The target is a DUF2490 domain-containing protein.

Target sequence: MPHYYKVFNTFILSLLLCLCSQAYAQELWTGLTLRVKPFKRLTTEVEQQFRFDNGITSLATTFTEFGVGYDITKRFGIKAAYRNTNKTGSERVDNDKERFSIETSYDIGSDETRFVFSYRLRYQVARETTNRENVDRDDYIRNRFSLDYNLTKKVLPYAATEIFYKLNQNKEIRAYWLTLGLKSTISKNIGLNTFYRVELEQNVKYPKTNYIVGAMLTYRIKLQKKDSDDDSISSDQ

Starting nanobody, numbered sequentially along the chain: QVQLVESGGGLVQAGGSLRLSCAASGFTVSIFNMYWYRQAPGKEREWVAAIKPLSGKTEYADSVKGRFTISRDNAKNTVYLQMNSLKPEDTAVYYCYVFLFGDYWGQGTQVTVSA

In silico complex, binder last:
Amino acid sequence: MPHYYKVFNTFILSLLLCLCSQAYAQELWTGLTLRVKPFKRLTTEVEQQFRFDNGITSLATTFTEFGVGYDITKRFGIKAAYRNTNKTGSERVDNDKERFSIETSYDIGSDETRFVFSYRLRYQVARETTNRENVDRDDYIRNRFSLDYNLTKKVLPYAATEIFYKLNQNKEIRAYWLTLGLKSTISKNIGLNTFYRVELEQNVKYPKTNYIVGAMLTYRIKLQKKDSDDDSISSDQ
Amino acid sequence: QVQLVESGGGLVQAGGSLRLSCAASGFTVSIFNMYWYRQAPGKEREWVAAIKPLSGKTEYADSVKGRFTISRDNAKNTVYLQMNSLKPEDTAVYYCYVFLFGDYWGQGTQVTVSA
Repeated sequence: MPHYYKVFNTFILSLLLCLCSQAYAQELWTGLTLRVKPFKRLTTEVEQQFRFDNGITSLATTFTEFGVGYDITKRFGIKAAYRNTNKTGSERVDNDKERFSIETSYDIGSDETRFVFSYRLRYQVARETTNRENVDRDDYIRNRFSLDYNLTKKVLPYAATEIFYKLNQNKEIRAYWLTLGLKSTISKNIGLNTFYRVELEQNVKYPKTNYIVGAMLTYRIKLQKKDSDDDSISSDQ
Repeated sequence: QVQLVESGGGLVQAGGSLRLSCAASGFTVSIFNMYWYRQAPGKEREWVAAIKPLSGKTEYADSVKGRFTISRDNAKNTVYLQMNSLKPEDTAVYYCYVFLFGDYWGQGTQVTVSA
């Protein structure tokens, strides 16, 4: 491993830790994913996520997501998912949200390089289940770009950006996500993704900047003997 | 093809009961939210009841709480609405609904409650 890459990645990891220690995160996102590969190219997932807001003092959102992914090639895959989201603080179903998504992903890099560039295109449609009639659907095209570095076999720092393009009404960019994170292999079956994310709202009346820390645990069940971390970055959105 | 077919509507006296059925095909009712809506003459369509996936937790509009019960039979892929203590205000076309990458409505079944 080249010495200057170790120094650079130590610097990046230090900046991430420094930002987290100095910034007050407004939100905490945490969750668990069960990932099963019944066949070499097929992945099924169930995720449960909890999102705390208000300075990480109150549970604001929970969701359950089911996903099915297929590796068309080593570098190209597709995934479809269904998410049922519950907003806390209401006893009525009318605060719930349903979401369907389909996405394609490309990874550019090789086993010979330490860098992997990833692109994910996601189309999603969502509906609130409230009895407030005329509430617009939240339909988006999402473009995510990420750069991952294989620092060690068990530690993979990454940076990502995502652009949210709303399809309804004005057809405009509504948010950017900027993420610095660390994917860690805890054991052969357990992965951990920790990150700091900034959400920049766009084209709304009072745009906010949201600061988010996240910790996502993945449990992997492989019916084939393949010891690889999940290269999909979509597990947290 | 996703399809929802309602049945069980009809004319009933106030205080009576009806059970509506929604036979679904093209998807599995137990893994998605399933809903009943209704539309009275001259009014907007309004939500009535929902049943959540897997757990089967139910929710109701305030106007029907304690009188209506939503349920499902996973083996028959069917959702039900048991309507008790019916009132003339419950007169409406009742619709089964699911959101699956789009909105899917049944054709509706008429419920008429006479005074």

All structures and binding effects here are computed predictions, with no experimental measurements behind them.

Trial 1. What does Y35A+Y97F do? The binder's Tyr35, in CDR1, hydrogen-bonds to target Glu98 and rests against Thr129; its Tyr97, in CDR3, lies against target Arg127 and hydrogen-bonds to it.

Prediction: The variant is superior by the score and becomes the reference. Ala35 has no lasting contact, while Phe97 still lies against Arg127. Binder Asn33 trades its hydrogen bond to target Glu98 for contact with Thr129, and binder Tyr37 meets target Asn131. The lost hydrogen bonds may have done little to repay the cost of shedding water.

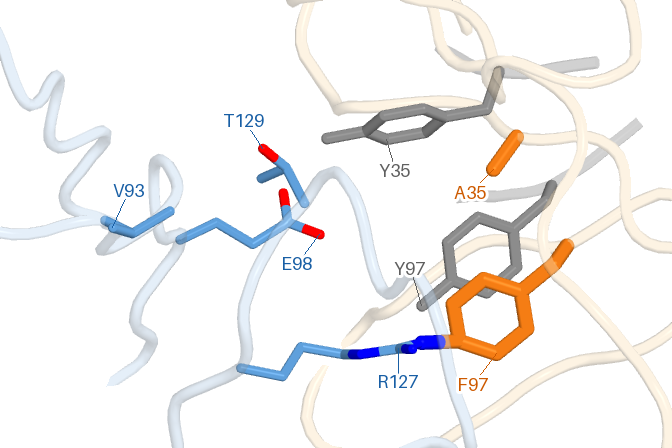
Y35A+Y97F near target Glu98, Arg127 and Thr129, with old side chains gray, new ones orange and target residues blue. Throughout, dashed lines are the polar contacts of just the one model drawn; the text counts only contacts that most of the models share.

Trial 2. How does N33F+F99L fare? Binder Asn33 touches target Thr129, while Phe99 in CDR3 contacts target Glu98, Phe100, Val125, Ala126, Arg127 and Arg137.

Prediction: Predicted binding is far weaker, and the binder cannot be placed reliably. Leucine may fail to cover the patch that the ring spanned, or phenylalanine may crowd position 33.

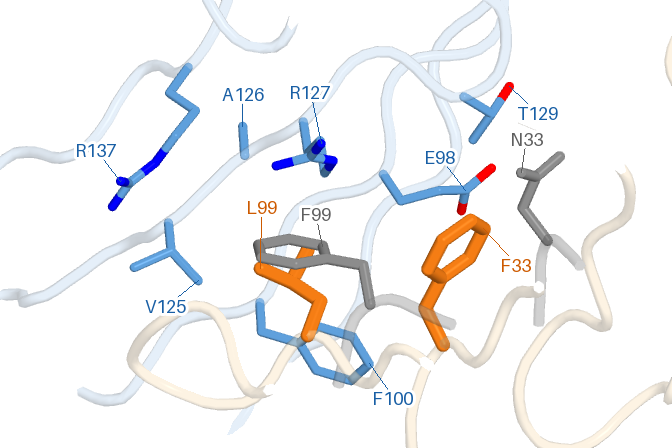
N33F+F99L with target Glu98, Phe100, Val125, Arg127 and Thr129.

Trial 3. What follows from L100M? The binder's Leu100, in CDR3, only grazes the target's Phe100.

Prediction: Predicted binding is essentially unchanged, so the reference stays. Methionine sits more fully against target Phe100, but binder Phe32, Lys52 and Phe101 lose contacts with target Tyr82, Asn86 and Val125, respectively. The gain and losses may cancel.

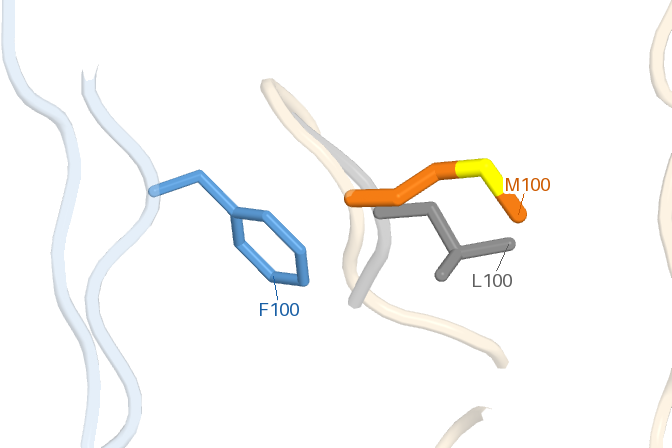
L100M beside target Phe100.

Trial 4. What happens with L54N+E59Y in CDR2? Binder Leu54 leans on target Phe66, and binder Glu59 lies near the similarly charged target Asp96.

Prediction: This pair is far inferior by the score and yields no trustworthy bound arrangement. Any relief of charge repulsion may be outweighed by putting a polar amide against Phe66, or by the bulk of tyrosine.

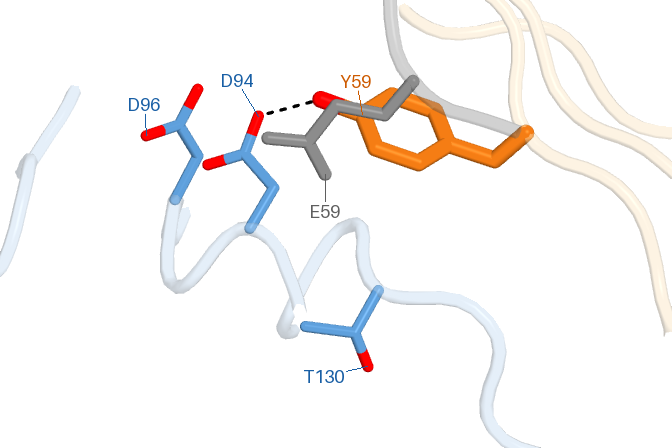
E59Y near target Asp94, Asp96 and Thr130.

Trial 5. How does F32Y+N33A in CDR1 compare with the reference? Binder Phe32 contacts target Tyr82 and Phe100, and binder Asn33 meets target Thr129.

Prediction: Much weaker binding is predicted, with the binder's placement uncertain. The added hydroxyl may fit poorly beside the target's rings, or alanine may be too short to reach Thr129.

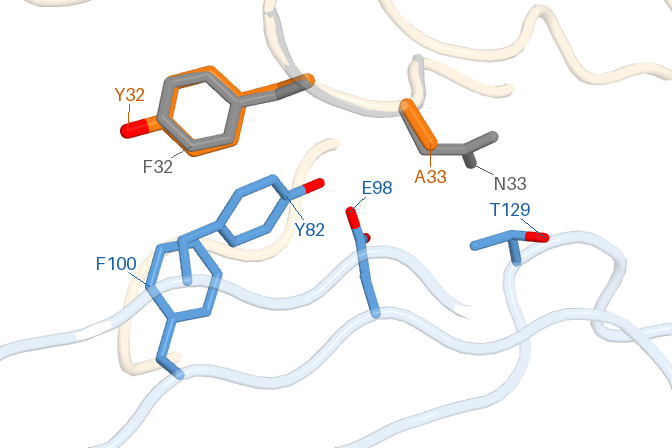
F32Y+N33A laid onto the earlier design's pose, with target Tyr82, Glu98, Phe100 and Thr129.

Trial 6. What is the effect of L54V+F101Y? Binder Leu54 touches target Phe66, while Phe101 in CDR3 sits against target Phe100, Ser101, Ile102, Tyr123 and Val125.

Prediction: By the score, the variant is far inferior, and no dependable complex emerges. Tyrosine brings a hydroxyl to a largely nonpolar patch, a plausible cost, though the shorter valine could also matter.

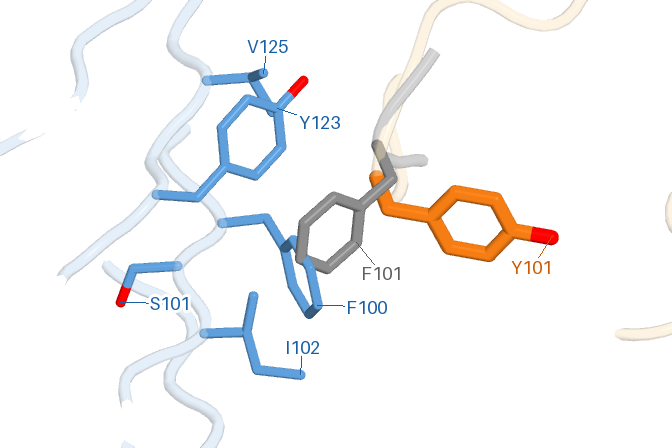
F101Y among target Phe100, Ser101, Ile102, Tyr123 and Val125.

Trial 7. What comes of F99Y+L100N? Binder Phe99 spans the target patch around Phe100, Val125 and Arg127, and binder Leu100 brushes target Phe100.

Prediction: Predicted binding is much weaker, and the new contacts cannot be read with confidence. Both substitutions add polarity to a hydrophobic stretch of CDR3, which probably makes it harder to bury.

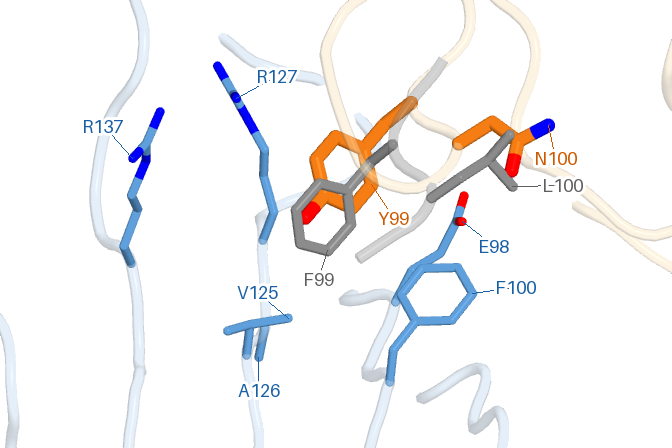
F99Y+L100N with target Glu98, Phe100, Val125, Arg127 and Arg137.

Trial 8. Where does F32I+L100I lead? Binder Phe32 rests on target Tyr82 and Phe100, while binder Leu100 hardly reaches the latter.

Prediction: Predicted binding is stronger, and both substitutions join Y35A+Y97F in the reference. Ile32 keeps both aromatic partners, and Ile100 now settles against target Phe100. Isoleucine branches close to the backbone and may fit this surface more snugly, although neither substitution can be credited alone.

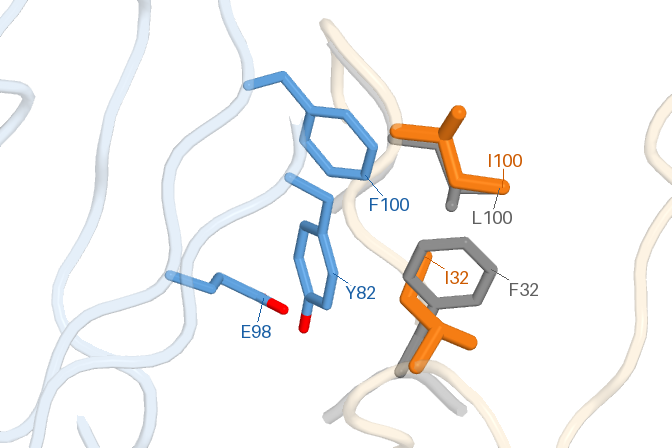
F32I+L100I beside target Tyr82, Glu98 and Phe100.

Trial 9. What does L54P+D103L change? Binder Leu54 contacts target Phe66, and Asp103 in CDR3 forms a salt bridge with target Arg137.

Prediction: The result is far inferior by the score, without a credible docked position. Leucine cannot form the salt bridge, and proline may distort CDR2; either could account for the decline.

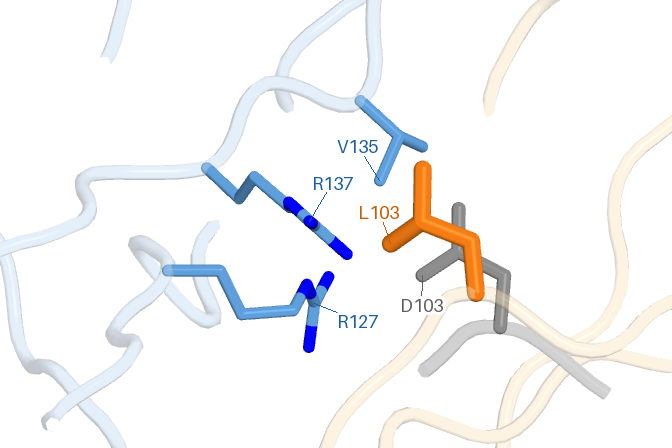
D103L near target Arg127, Val135 and Arg137.

Trial 10. How does the binder respond to A50V+I100P? Its Ala50, in CDR2, lightly touches target Thr129, and its Ile100 lies against target Phe100.

Prediction: Binding is predicted to be far weaker, and the bound geometry is unresolved. Proline restricts the backbone and could misalign the flanking binder residues Phe99 and Phe101, while valine may crowd position 50.

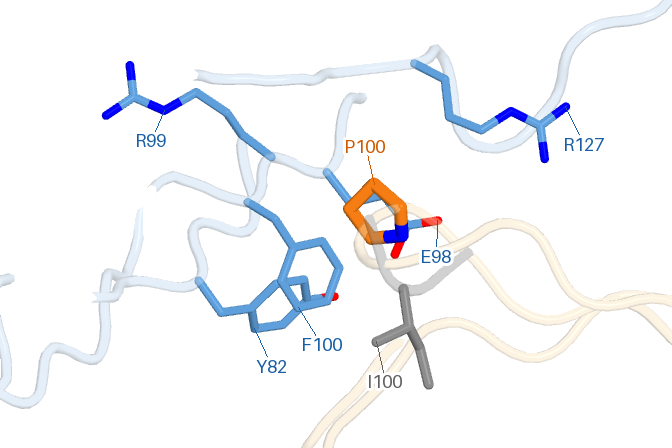
I100P laid onto the earlier design's pose, with target Tyr82, Glu98, Phe100 and Arg127.

Trial 11. What results from G102L? Binder Gly102, in CDR3, makes no consistent contact with the target.

Prediction: Superior by the score, this variant becomes the reference. Leu102 just brushes target Arg137, and binder Trp47 gains contact with target Arg132. Binder Ile32 loosens against target Phe100, while binder Tyr37 and Lys52 lose hydrogen bonds to target Arg127 and Asn86, respectively. These contacts do not clearly explain the gain; replacing a flexible glycine may steady the loop.

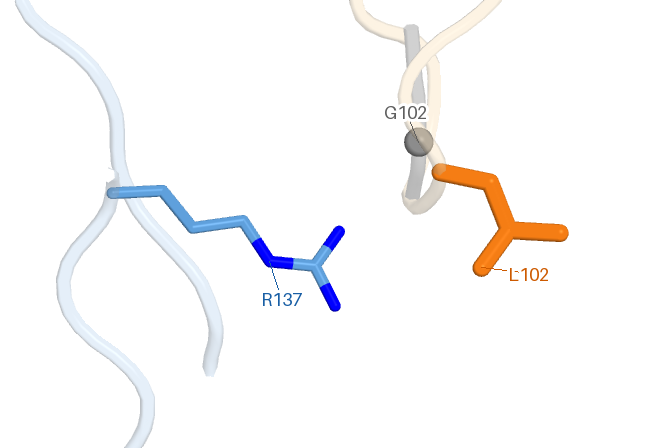
G102L beside target Arg137.

Trial 12. What happens when I32F+F97Y restores two starting residues? Binder Ile32 now only skims target Tyr82, Glu98 and Phe100, and binder Phe97 rests against target Arg127.

Prediction: Predicted binding is weaker, so the reference holds. Phe32 finds no stable contact, and Tyr97 scarcely reaches Arg127. The larger side chains seem to fit less well, consistent with trials 1 and 8, but their effects are not separated.

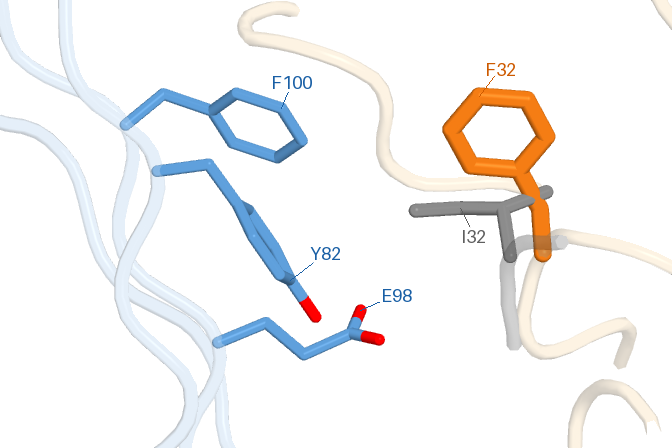
I32F with target Tyr82, Glu98 and Phe100.

Trial 13. How does E59H+F101W perform? Binder Glu59 now touches target Thr130 and forms a salt bridge with Arg132. Binder Phe101 contacts target Phe100, Ile102, Tyr123 and Val125.

Prediction: It is far inferior by the score. His59 retains Thr130 but loses the salt bridge, while Trp101 keeps the old ring's partners and adds target Ser101. The lost charge pair or a strained fit for tryptophan may outweigh the extra contact.

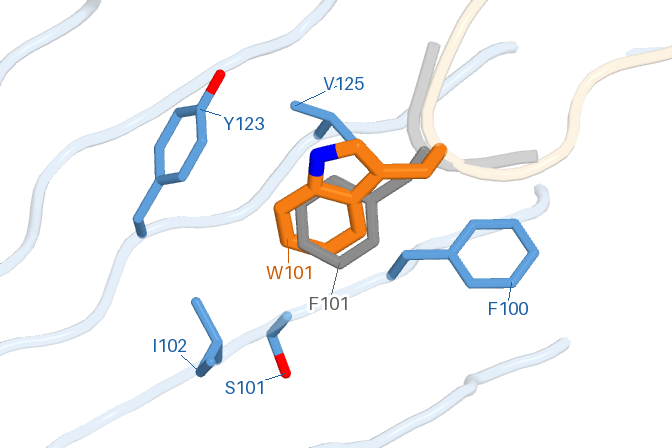
F101W among target Phe100, Ser101, Ile102, Tyr123 and Val125.

Trial 14. What does F101Y do alone? Binder Phe101 occupies the patch formed by target Phe100, Ile102, Tyr123 and Val125.

Prediction: A single added hydroxyl makes predicted binding far weaker and leaves no reliable placement. The patch probably lacks room or a hydrogen-bond partner for it. This substitution could be enough to explain trial 6, although the reference differed there.

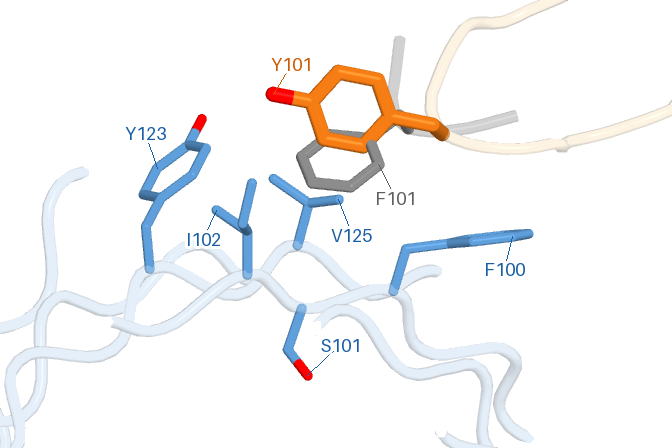
F101Y with target Phe100, Ser101, Ile102, Tyr123 and Val125.

Trial 15. What is the outcome of I32V+L102K? Binder Ile32 lightly touches target Tyr82, Glu98 and Phe100, and binder Leu102 grazes target Arg137.

Prediction: Much weaker binding is predicted, and the reference is kept. Val32 skims Tyr82 and Phe100, while Lys102 has no persistent contact. Binder Lys52 regains its hydrogen bond to target Asn86, but binder Trp47 loses target Arg132 and binder Glu59 sits near the like charge of target Asp96. Repulsion between Lys102 and Arg137 may contribute, as may the smaller valine.

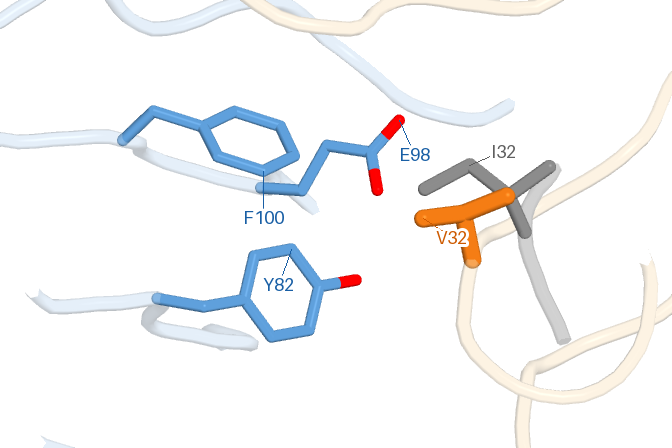
I32V beside target Tyr82, Glu98 and Phe100.

The best design overall carries F32I+Y35A+Y97F+L100I+G102L. It is far superior to the start by the score, and its predicted interface is moderately confident.

Final sequence: QVQLVESGGGLVQAGGSLRLSCAASGFTVSIINMAWYRQAPGKEREWVAAIKPLSGKTEYADSVKGRFTISRDNAKNTVYLQMNSLKPEDTAVYYCFVFIFLDYWGQGTQVTVSA

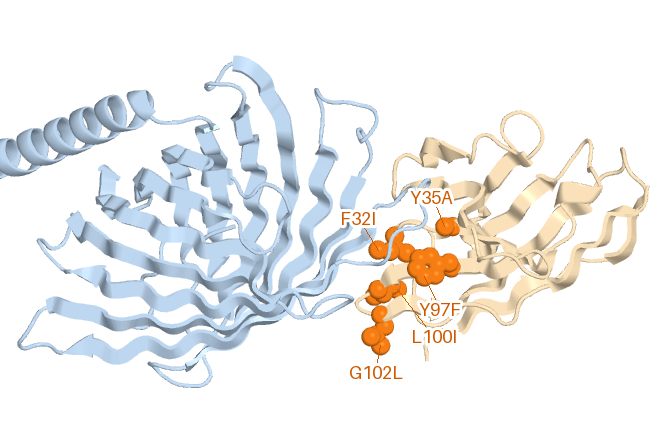
The whole final complex, with the target pale blue, the binder pale orange and side chains that differ from the start as orange spheres.

The predictions favor a hydrophobic CDR3 laid across the target's strands. Binder Phe99 covers the region around target Phe100, Val125 and Arg127, and binder Phe101 extends the contact to target Ile102 and Tyr123. Beside them, binder Phe97 meets target Arg127 and binder Ile100 meets target Phe100. Leucine is preferred to glycine at binder position 102, whereas the support for Ile32, Ala35, Phe97 and Ile100 comes only from paired substitutions.

Around this core, the favored design pairs opposite charges: binder Lys52 with target Asp96, binder Glu59 with target Arg132, and binder Asp103 with target Arg127 and Arg137. The binder's Asn33, Tyr37, Trp47 and Tyr60 hold the target loop from Thr129 to Arg132.

The clearest thing to avoid is tyrosine at binder position 101. With less certainty, since the substitutions came in pairs, the predictions also argue against replacing binder Asn33, Leu54 or Phe99, removing the acids at 59 and 103, placing asparagine or proline at 100, and putting a positive charge at 102.